# Interface edits in a minibinder against a xylose isomerase-like TIM barrel protein

Target, a xylose isomerase-like TIM barrel domain-containing protein from unclassified Candidatus Epulonipiscium: MVFHVCNSNPIESLTYKFDYTNLEVINYTLDLVNNVFKGYGPSLLFENLWWPGLTFLNKVEAKYLLDKTEYSNKGFVLDISHLILTNKNISTEHAAYKYIMDVVNKLDMLKKSIKVVHLNKTLPKYYFEQDWNYKLERYLRQENHQRKVEFLKEHIKKMDPHLPFEGCYAKKIIDLVEPEFCVYETSPNSINQFNFYVKIQNEALRS

Starting binder, 74 residues: MRIRNSQPPDFFDSLAASDSPDRFFGIGANVESDDGDPEGQAFAQEIQRAFEEILRAGVTDPAEVVAALKERLQ

In silico complex, binder last:
């Protein structure tokens, strides 16, 4: 079971001004999981996002979450797109890999608790350079709740498109992390695009 | 290392189900690539359903979400 360790709201996702800290979100997550997950059962895997919560940018916070979780069958998912999104200046697979390598190496022995990699690419620079005050204004002008939800889904999809890796850095990322499982968590718009993304990702892992 | 294919969960299905959602907290109740664990899948679905019900009720503060989940999942 995958648990996304984050907190945000529609306004916060557009302004990047957040009410809660990473540690506060981690403490809320601990309170929930320690009351809900008891005894032995399915794996509980904490996944990183780029909003307040688990980001993997602070080893002490990540270790605190894992160590204070009372449920024994526990670990992490590392989502590659979500990690790249913590650095909004990244525009190339090479820059993404160098950043991922620096973060993962700083995790030291905690890296061994990463059981699964979600192997997908986001290159955030172009979208994050846009006028976000204008995007906020457009969101607020949506006619009703359903239009606001549609706007937010489009905003998130543009921010985090989950594309396949195309070059040699896909294999380098897997060799760095050594996960038990690799998941292609791409966001295709059609079955044909899905098959195309799987082909690209398979070819990238072979190079 | 084993390779699997998955589509990302729609983070906002719970938001779309609510009349007044204004906060996203910790929606990750999916069993990751484990087709052989029906008990884990059923448990994950129960957690996800509880989140959707709480969000539909307009509960958005993280402390209140946690309290409501604990109450529903006892």
């Amino acid at each position: 079971m995958v648990f996304h360790v984050c907190n945000s709201n529609p306004i916060e996702s557009l302004t990047y001004k957040f009410d809660y800290t990473n540690l506060e979100v981690i403490n809320y997550t601990l309170d929930l999981v320690n009351n809900v997950f008891k005894g032995y059962g399915p794996s509980l895997l904490f996944e990183n996002l780029w909003w307040p919560g688990l980001t993997f940018l602070n080893k002490v916070e990540a270790k605190y979450l894992l160590d204070k979780t009372e449920y024994s069958n526990k670990g992490f998912v590392l989502d590659i797109s979500h990690l790249i999104l913590t650095n909004k200046n990244i525009s190339t697979e090479h820059a993404a890999y160098k950043y991922i390598m620096d973060v993962v190496n700083k995790l030291d022995m905690l890296k061994k608790s990463i059981k699964v990699v979600h192997l997908n690419k986001t290159l955030p620079k172009y979208y994050f350079e846009q006028d976000w005050n204008y995007k906020l204004e457009r969101y607020l002008r949506q006619e009703n709740h359903q239009r606001k939800v549609e706007f937010l889904k489009e905003h998130i999809k543009k921010m985090d498109p989950h594309l396949p890796f195309e070059g040699c850095y896909a294999k380098k990322i897997i060799d760095l992390v050594e996960p038990e499982f690799c998941v292609y968590e791409t966001s295709p718009n059609s079955i044909n695009q899905f098959n195309f993304y799987v082909k690209i990702q398979n070819e990238a892992l072979r190079s | 290392m084993r390779i699997r294919n998955s589509q990302p969960p729609d983070f906002f299905d719970s938001l779309a189900a609510s009349d007044s959602p204004d906060r996203f907290f910790g929606i990750g109740a999916n069993v990751e690539s484990d087709d052989g664990d029906p008990e884990g899948q059923a448990f994950a679905q129960e957690i996800q359903r509880a989140f959707e019900e709480i969000l539909r009720a307009g509960v958005t503060d993280p402390a209140e979400v946690v309290a409501a989940l604990k109450e529903r999942l006892q």

The binder's first strand paired with target residues Glu180 to Tyr184, its long loops crossed the target's N-terminal segment, and its last two helices lay against target Tyr28 to Phe37. All structures and binding effects were computed, not measured. Headings name binder residues.

## 1. Gly26 and Ile27

Built from the starting binder, the design with phenylalanine in place of Gly26 and leucine in place of Ile27 was predicted to be neither stronger nor weaker. Leu27 lost a backbone bond to target His4, took over Gly26's bond to target Cys6 and met target Tyr28, apparently an even exchange.

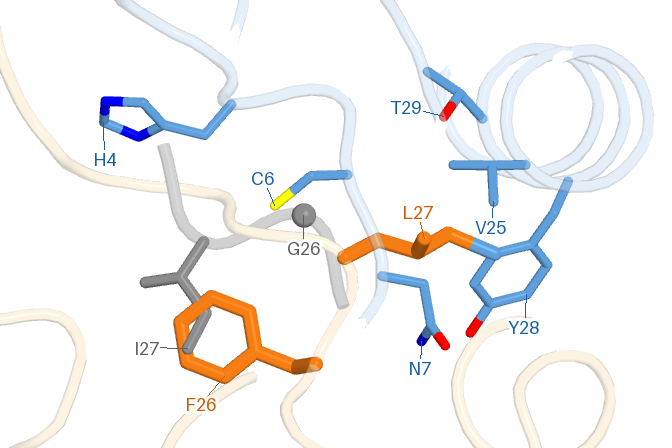
Phe26 and Leu27 near target His4, Cys6 and Tyr28, with old side chains gray, new ones orange and target residues blue. Here and below, any dashes link polar atoms that lie close in one sampled model; only those that persist from model to model count as bonds in the text.

## 2. Phe12 and Phe24

Tryptophan in place of Phe12, with asparagine in place of Phe24, seemed not to affect predicted binding. Trp12 traded target Lys153 for Asn9 and Pro10. Asn24 kept its backbone bond to target Ser8 but lost the ring's packing, perhaps offsetting any gain.

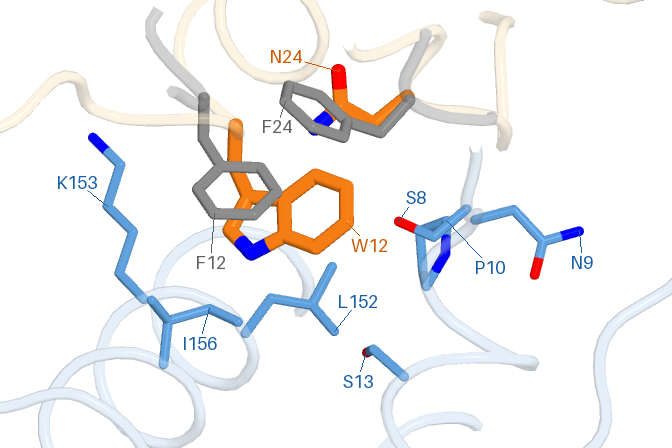
Trp12 and Asn24 near target Ser8, Pro10 and Ile156.

## 3. Phe43 and Asp61

With arginine in place of Phe43 and isoleucine in place of Asp61, the binder was expected to bind less tightly. No reliable pose emerged. Charge may suit target Val36 and Phe37 poorly, and isoleucine cannot reproduce Asp61's hydrogen bond to target Tyr20.

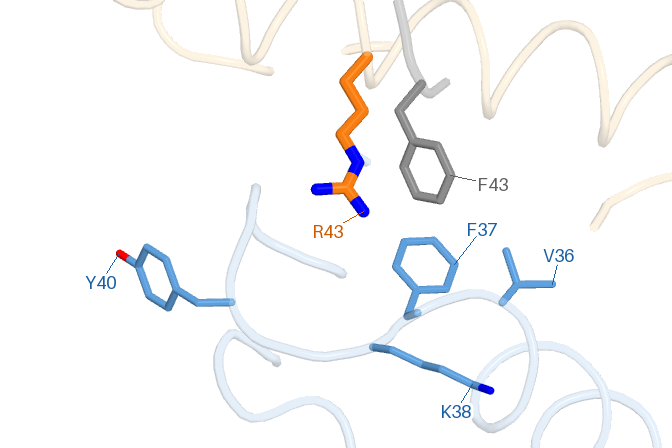
Arg43, overlaid on the earlier pose, near target Val36 and Phe37.

## 4. Met1 and Asp22

Histidine in place of Met1 and alanine in place of Asp22 gave a looser predicted binder than the current lead. Its placement was uncertain. Met1 had nestled against target Ile174, Pro179, Phe181 and Cys182, a nonpolar patch that may disfavor histidine; Asp22 had only grazed the target.

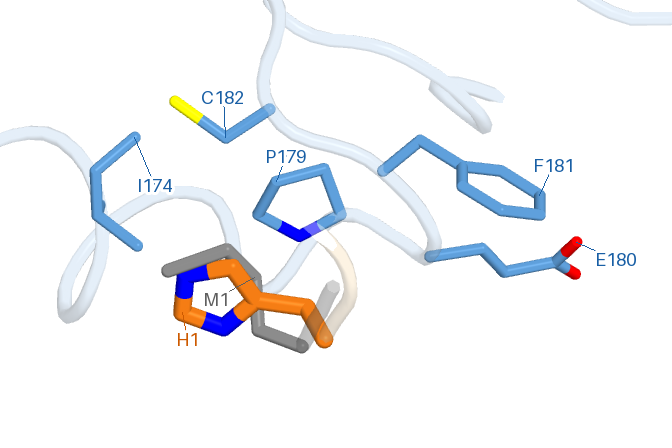
His1 near target Ile174, Pro179 and Phe181.

## 5. Met1 and Ser18

For predicted binding, tyrosine in place of both Met1 and Ser18 was neither a gain nor a loss. Tyr1 retained the methionine's partners except target Phe181, suggesting room for a large ring. Tyr18 found no lasting partner.

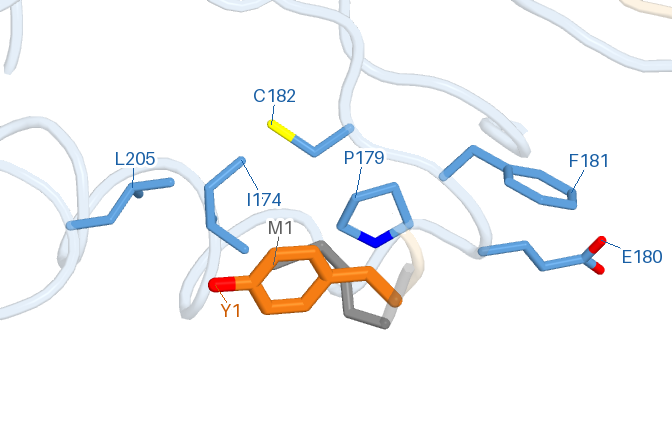
Tyr1 near target Ile174, Pro179 and Cys182.

## 6. Arg2 and Asp61

The design with proline in place of both Arg2 and Asp61 was the weaker predicted binder and could not be placed reliably. Proline lacks an amide hydrogen, so it probably disrupted Arg2's backbone pairing with target Glu180 and Cys182. Asp61's hydrogen-bonding carboxylate was also removed again.

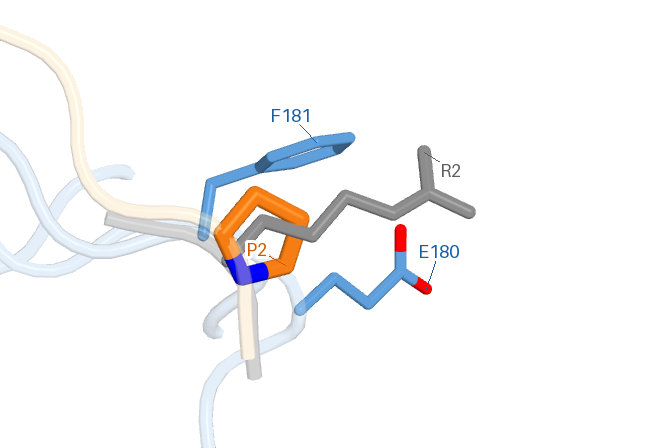
Pro2 near target Glu180 and Phe181.

## 7. Arg4 and Leu15

Lysine in place of Arg4, with tyrosine in place of Leu15, appeared not to matter for predicted binding. Lys4 preserved the strand's backbone bonds. Tyr15 added packing against target Pro10, His145, Val149 and Leu152, with no evident benefit.

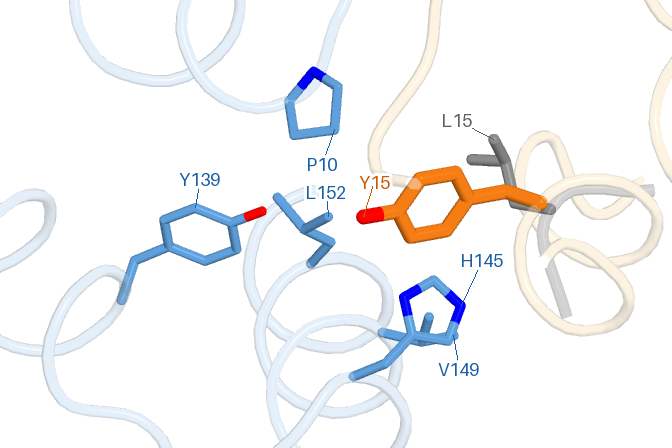
Tyr15 near target Pro10, His145 and Val149.

## 8. Asn5 and Ala63

With tryptophan in place of Asn5 and phenylalanine in place of Ala63, the binder was expected to bind about as tightly. Trp5 still touched target Tyr184 and Phe194, adding Pro188 and a hydrogen bond to Thr186; Phe63 reached target Tyr20. These contacts left the unchanged outcome unexplained.

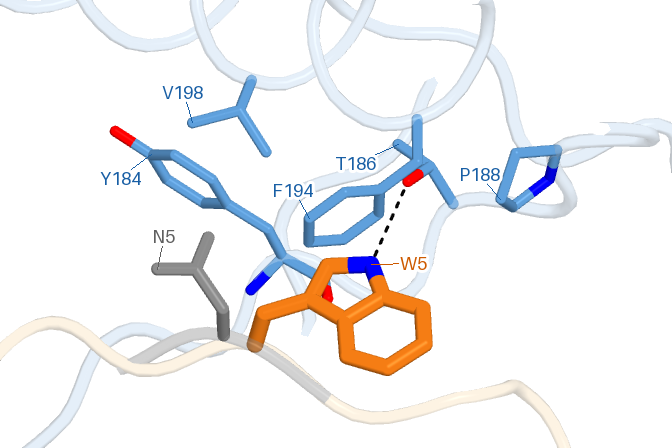
Trp5 near target Tyr184, Thr186 and Phe194.

## 9. Phe25 and Asp34

Serine in place of Phe25 and glutamate in place of Asp34 produced a tighter predicted binder, which became the current lead. Position 25 exchanged packing on target Tyr28 for a hydrogen bond to target Asn7, while position 34 remained without a steady partner. Binder Phe11 gained target Trp51, so loop rearrangement may have contributed.

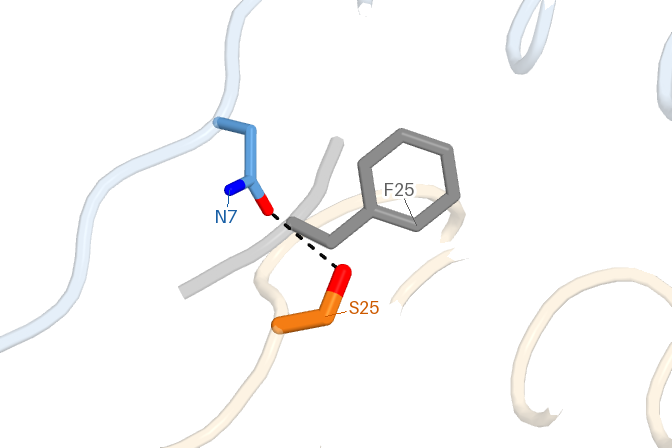
Ser25 near target Asn7.

## 10. Arg23 and Leu73

In predicted binding, tyrosine in place of Arg23 with aspartate in place of Leu73 was a large step backward. No dependable pose resulted. Arg23 had rested on target Ile11 and Leu73 on target Val36, where a carboxylate would plausibly be costly, though either edit could have been responsible.

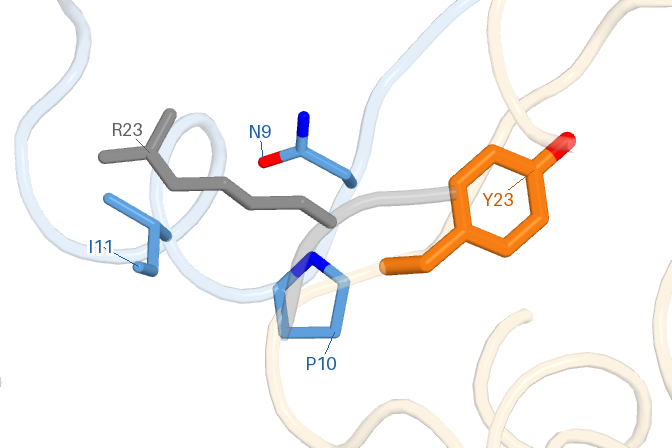
Tyr23, overlaid on the earlier pose, near target Pro10 and Ile11.

## 11. Pro21 and Asp22

The design with glutamine in place of Pro21 and methionine in place of Asp22 was predicted to be much weaker. Gln21 lost proline's contact with target His145. In the current lead, Asp22 hydrogen-bonded to target Tyr139 and formed a salt bridge with target Lys148; methionine could do neither, probably loosening this loop.

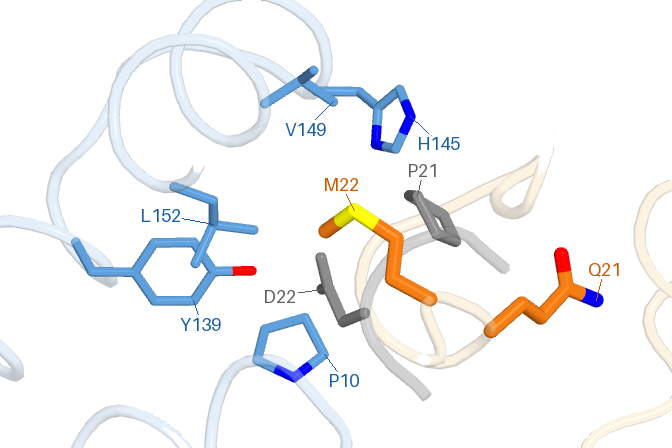
Gln21 and Met22 near target Tyr139 and His145.

## 12. Asp19 and Glu32

Proline in place of Asp19, with tyrosine in place of Glu32, seemed to help predicted binding greatly, and both were carried forward. Tyr32 kept the backbone bond to target Val2 and the packing on His4, added packing on Val2, and hydrogen-bonded to target Glu47 and Glu185. A neutral hydrogen-bond donor plausibly suited these acids better than glutamate. Position 19 made no steady contact, although proline may have stiffened the loop.

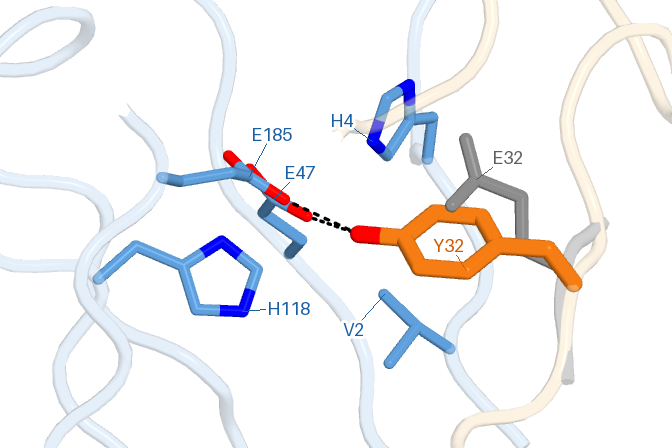
Tyr32 near target Val2, His4, Glu47 and Glu185.

## 13. Asn5 and Asn30

With isoleucine in place of Asn5 and glycine in place of Asn30, the binder was expected to bind more tightly and became the current lead. Ile5, branched and suited to strands, extended the nonpolar contact from target Tyr184 and Phe194 to Val198. Gly30 gave up packing on target His4 but still bonded to it through the backbone, and binder Tyr32 lost its bond to target Glu47. Neither edit was tested alone.

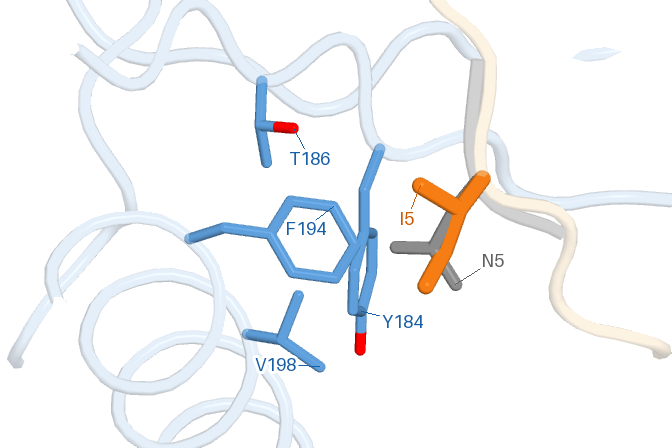
Ile5 near target Tyr184, Phe194 and Val198.

## 14. Arg2 and Phe43

Lysine in place of Arg2 and methionine in place of Phe43 yielded a predicted binder about as tight as the current lead. Lys2 maintained the strand pairing. Met43, still nonpolar, stayed against target Met1 and Phe37 and swapped Val36 for Pro42.

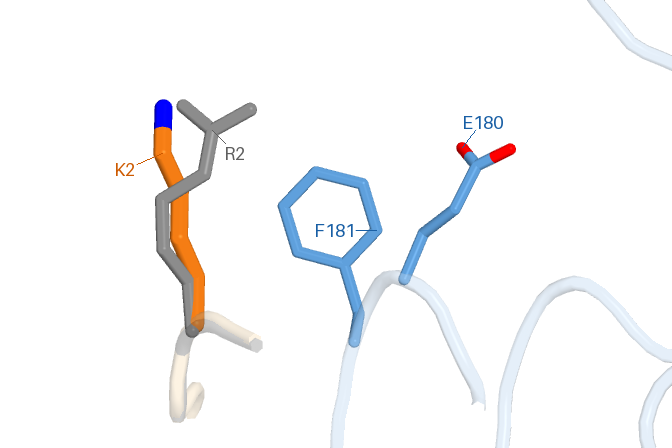
Lys2 near target Glu180 and Phe181.

## 15. Phe11 and Phe12

Leucine in place of both Phe11 and Phe12 was a predicted step backward. Phe11 had packed against target Cys6, Ser8, Leu49 and Trp51, whereas Leu11 only brushed His4. Leu12 shifted from target Pro10 and Trp51 toward Leu152 and Lys153. The smaller side chains probably filled this surface less well.

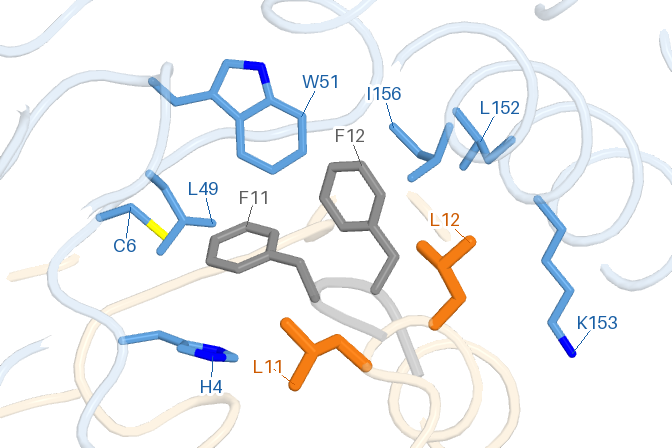
Leu11 and Leu12 near target Leu49, Trp51 and Ile156.

## 16. Phe24 and Glu39

The design with tyrosine in place of Phe24 and arginine in place of Glu39 was computed to be neither stronger nor weaker. Tyr24 still lay against target Asn9, and Arg39 kept target Pro42 while adding Gly41, suggesting that neither the hydroxyl nor the charge mattered much.

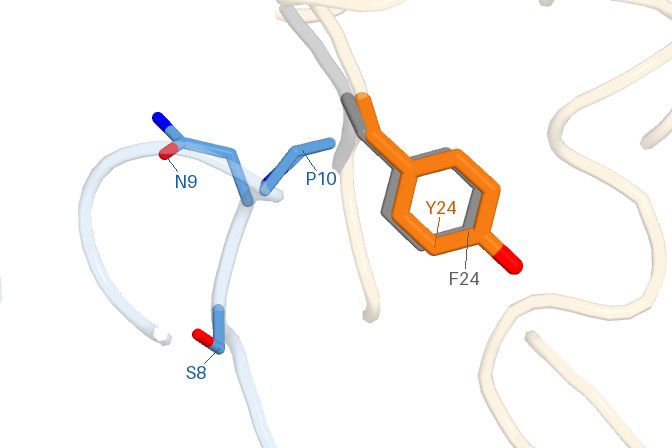
Tyr24 near target Ser8, Asn9 and Pro10.

## 17. Ser18 and Tyr32

Alanine in place of Ser18, with histidine in place of Tyr32, appeared to hurt predicted binding. Ala18 retained the backbone bond to target His145. The shorter His32 held on to target Val2 but lost the packing on His4 and the hydrogen bond to Glu185, making it the likelier cause.

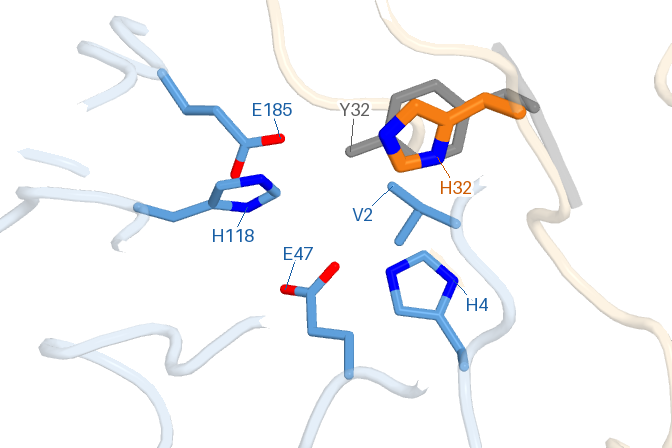
His32 near target Val2, His4 and Glu185.

## 18. Arg2 and Glu39

With leucine in place of Arg2 and methionine in place of Glu39, the binder was expected to bind about as tightly. Leu2 kept the backbone bonds and the packing on target Phe181, so charge seemed dispensable there. Met39 only skimmed target Pro42.

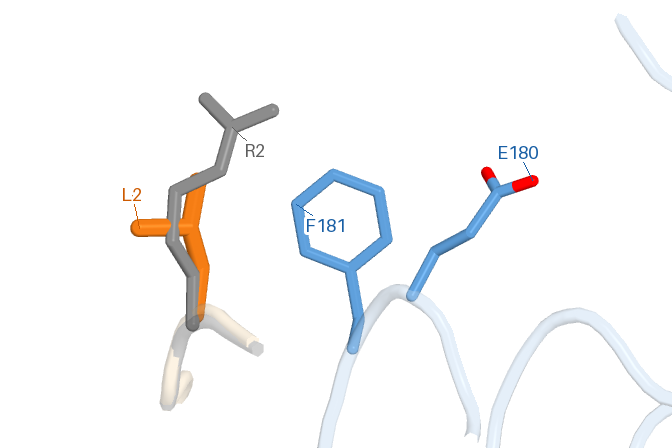
Leu2 near target Glu180 and Phe181.

## What the predictions favor

The best was design 13, carrying Ile5, Pro19, Ser25, Gly30, Tyr32 and Glu34. It had a confidently modelled interface and was predicted to bind far better than the starting binder.

Final sequence: MRIRISQPPDFFDSLAASPSPDRFSGIGAGVYSEDGDPEGQAFAQEIQRAFEEILRAGVTDPAEVVAALKERLQ

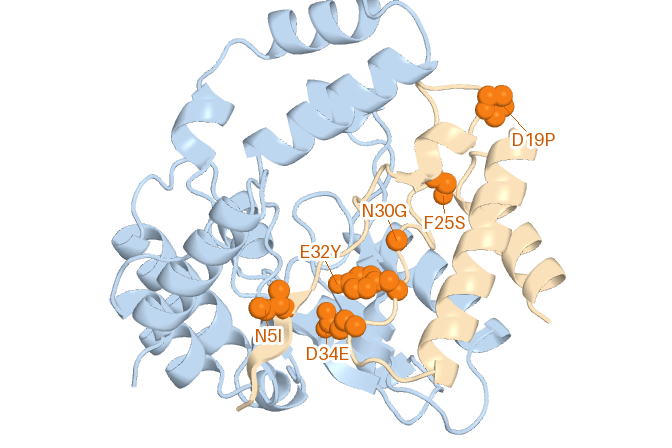
The final complex, with the target pale blue, the binder pale orange and the changed side chains as orange spheres.

Because edits came in pairs, preferences at single positions remain inferences. The predictions favored a binder strand paired with target Glu180 to Tyr184, with methionine or tyrosine at position 1, arginine, lysine or leucine at 2, and isoleucine at 5 reaching target Val198. In the binder's loops, they favored aromatic rings at 11 and 12 against target Trp51, Pro21 and Asp22 beside target His145 and Lys148, and tyrosine at 32 reaching target Glu185. Nonpolar binder residues at 43 and 73 covered target Val36 and Phe37, while binder Asp61 bonded to target Tyr20.

The predictions argued against proline or histidine at the strand's start, charge at 43 or 73, replacing Asp22 or Asp61 with nonpolar residues, and shrinking the rings at 11, 12 and 32. Extra aromatic bulk at 5, 15 or 63 brought no predicted gain.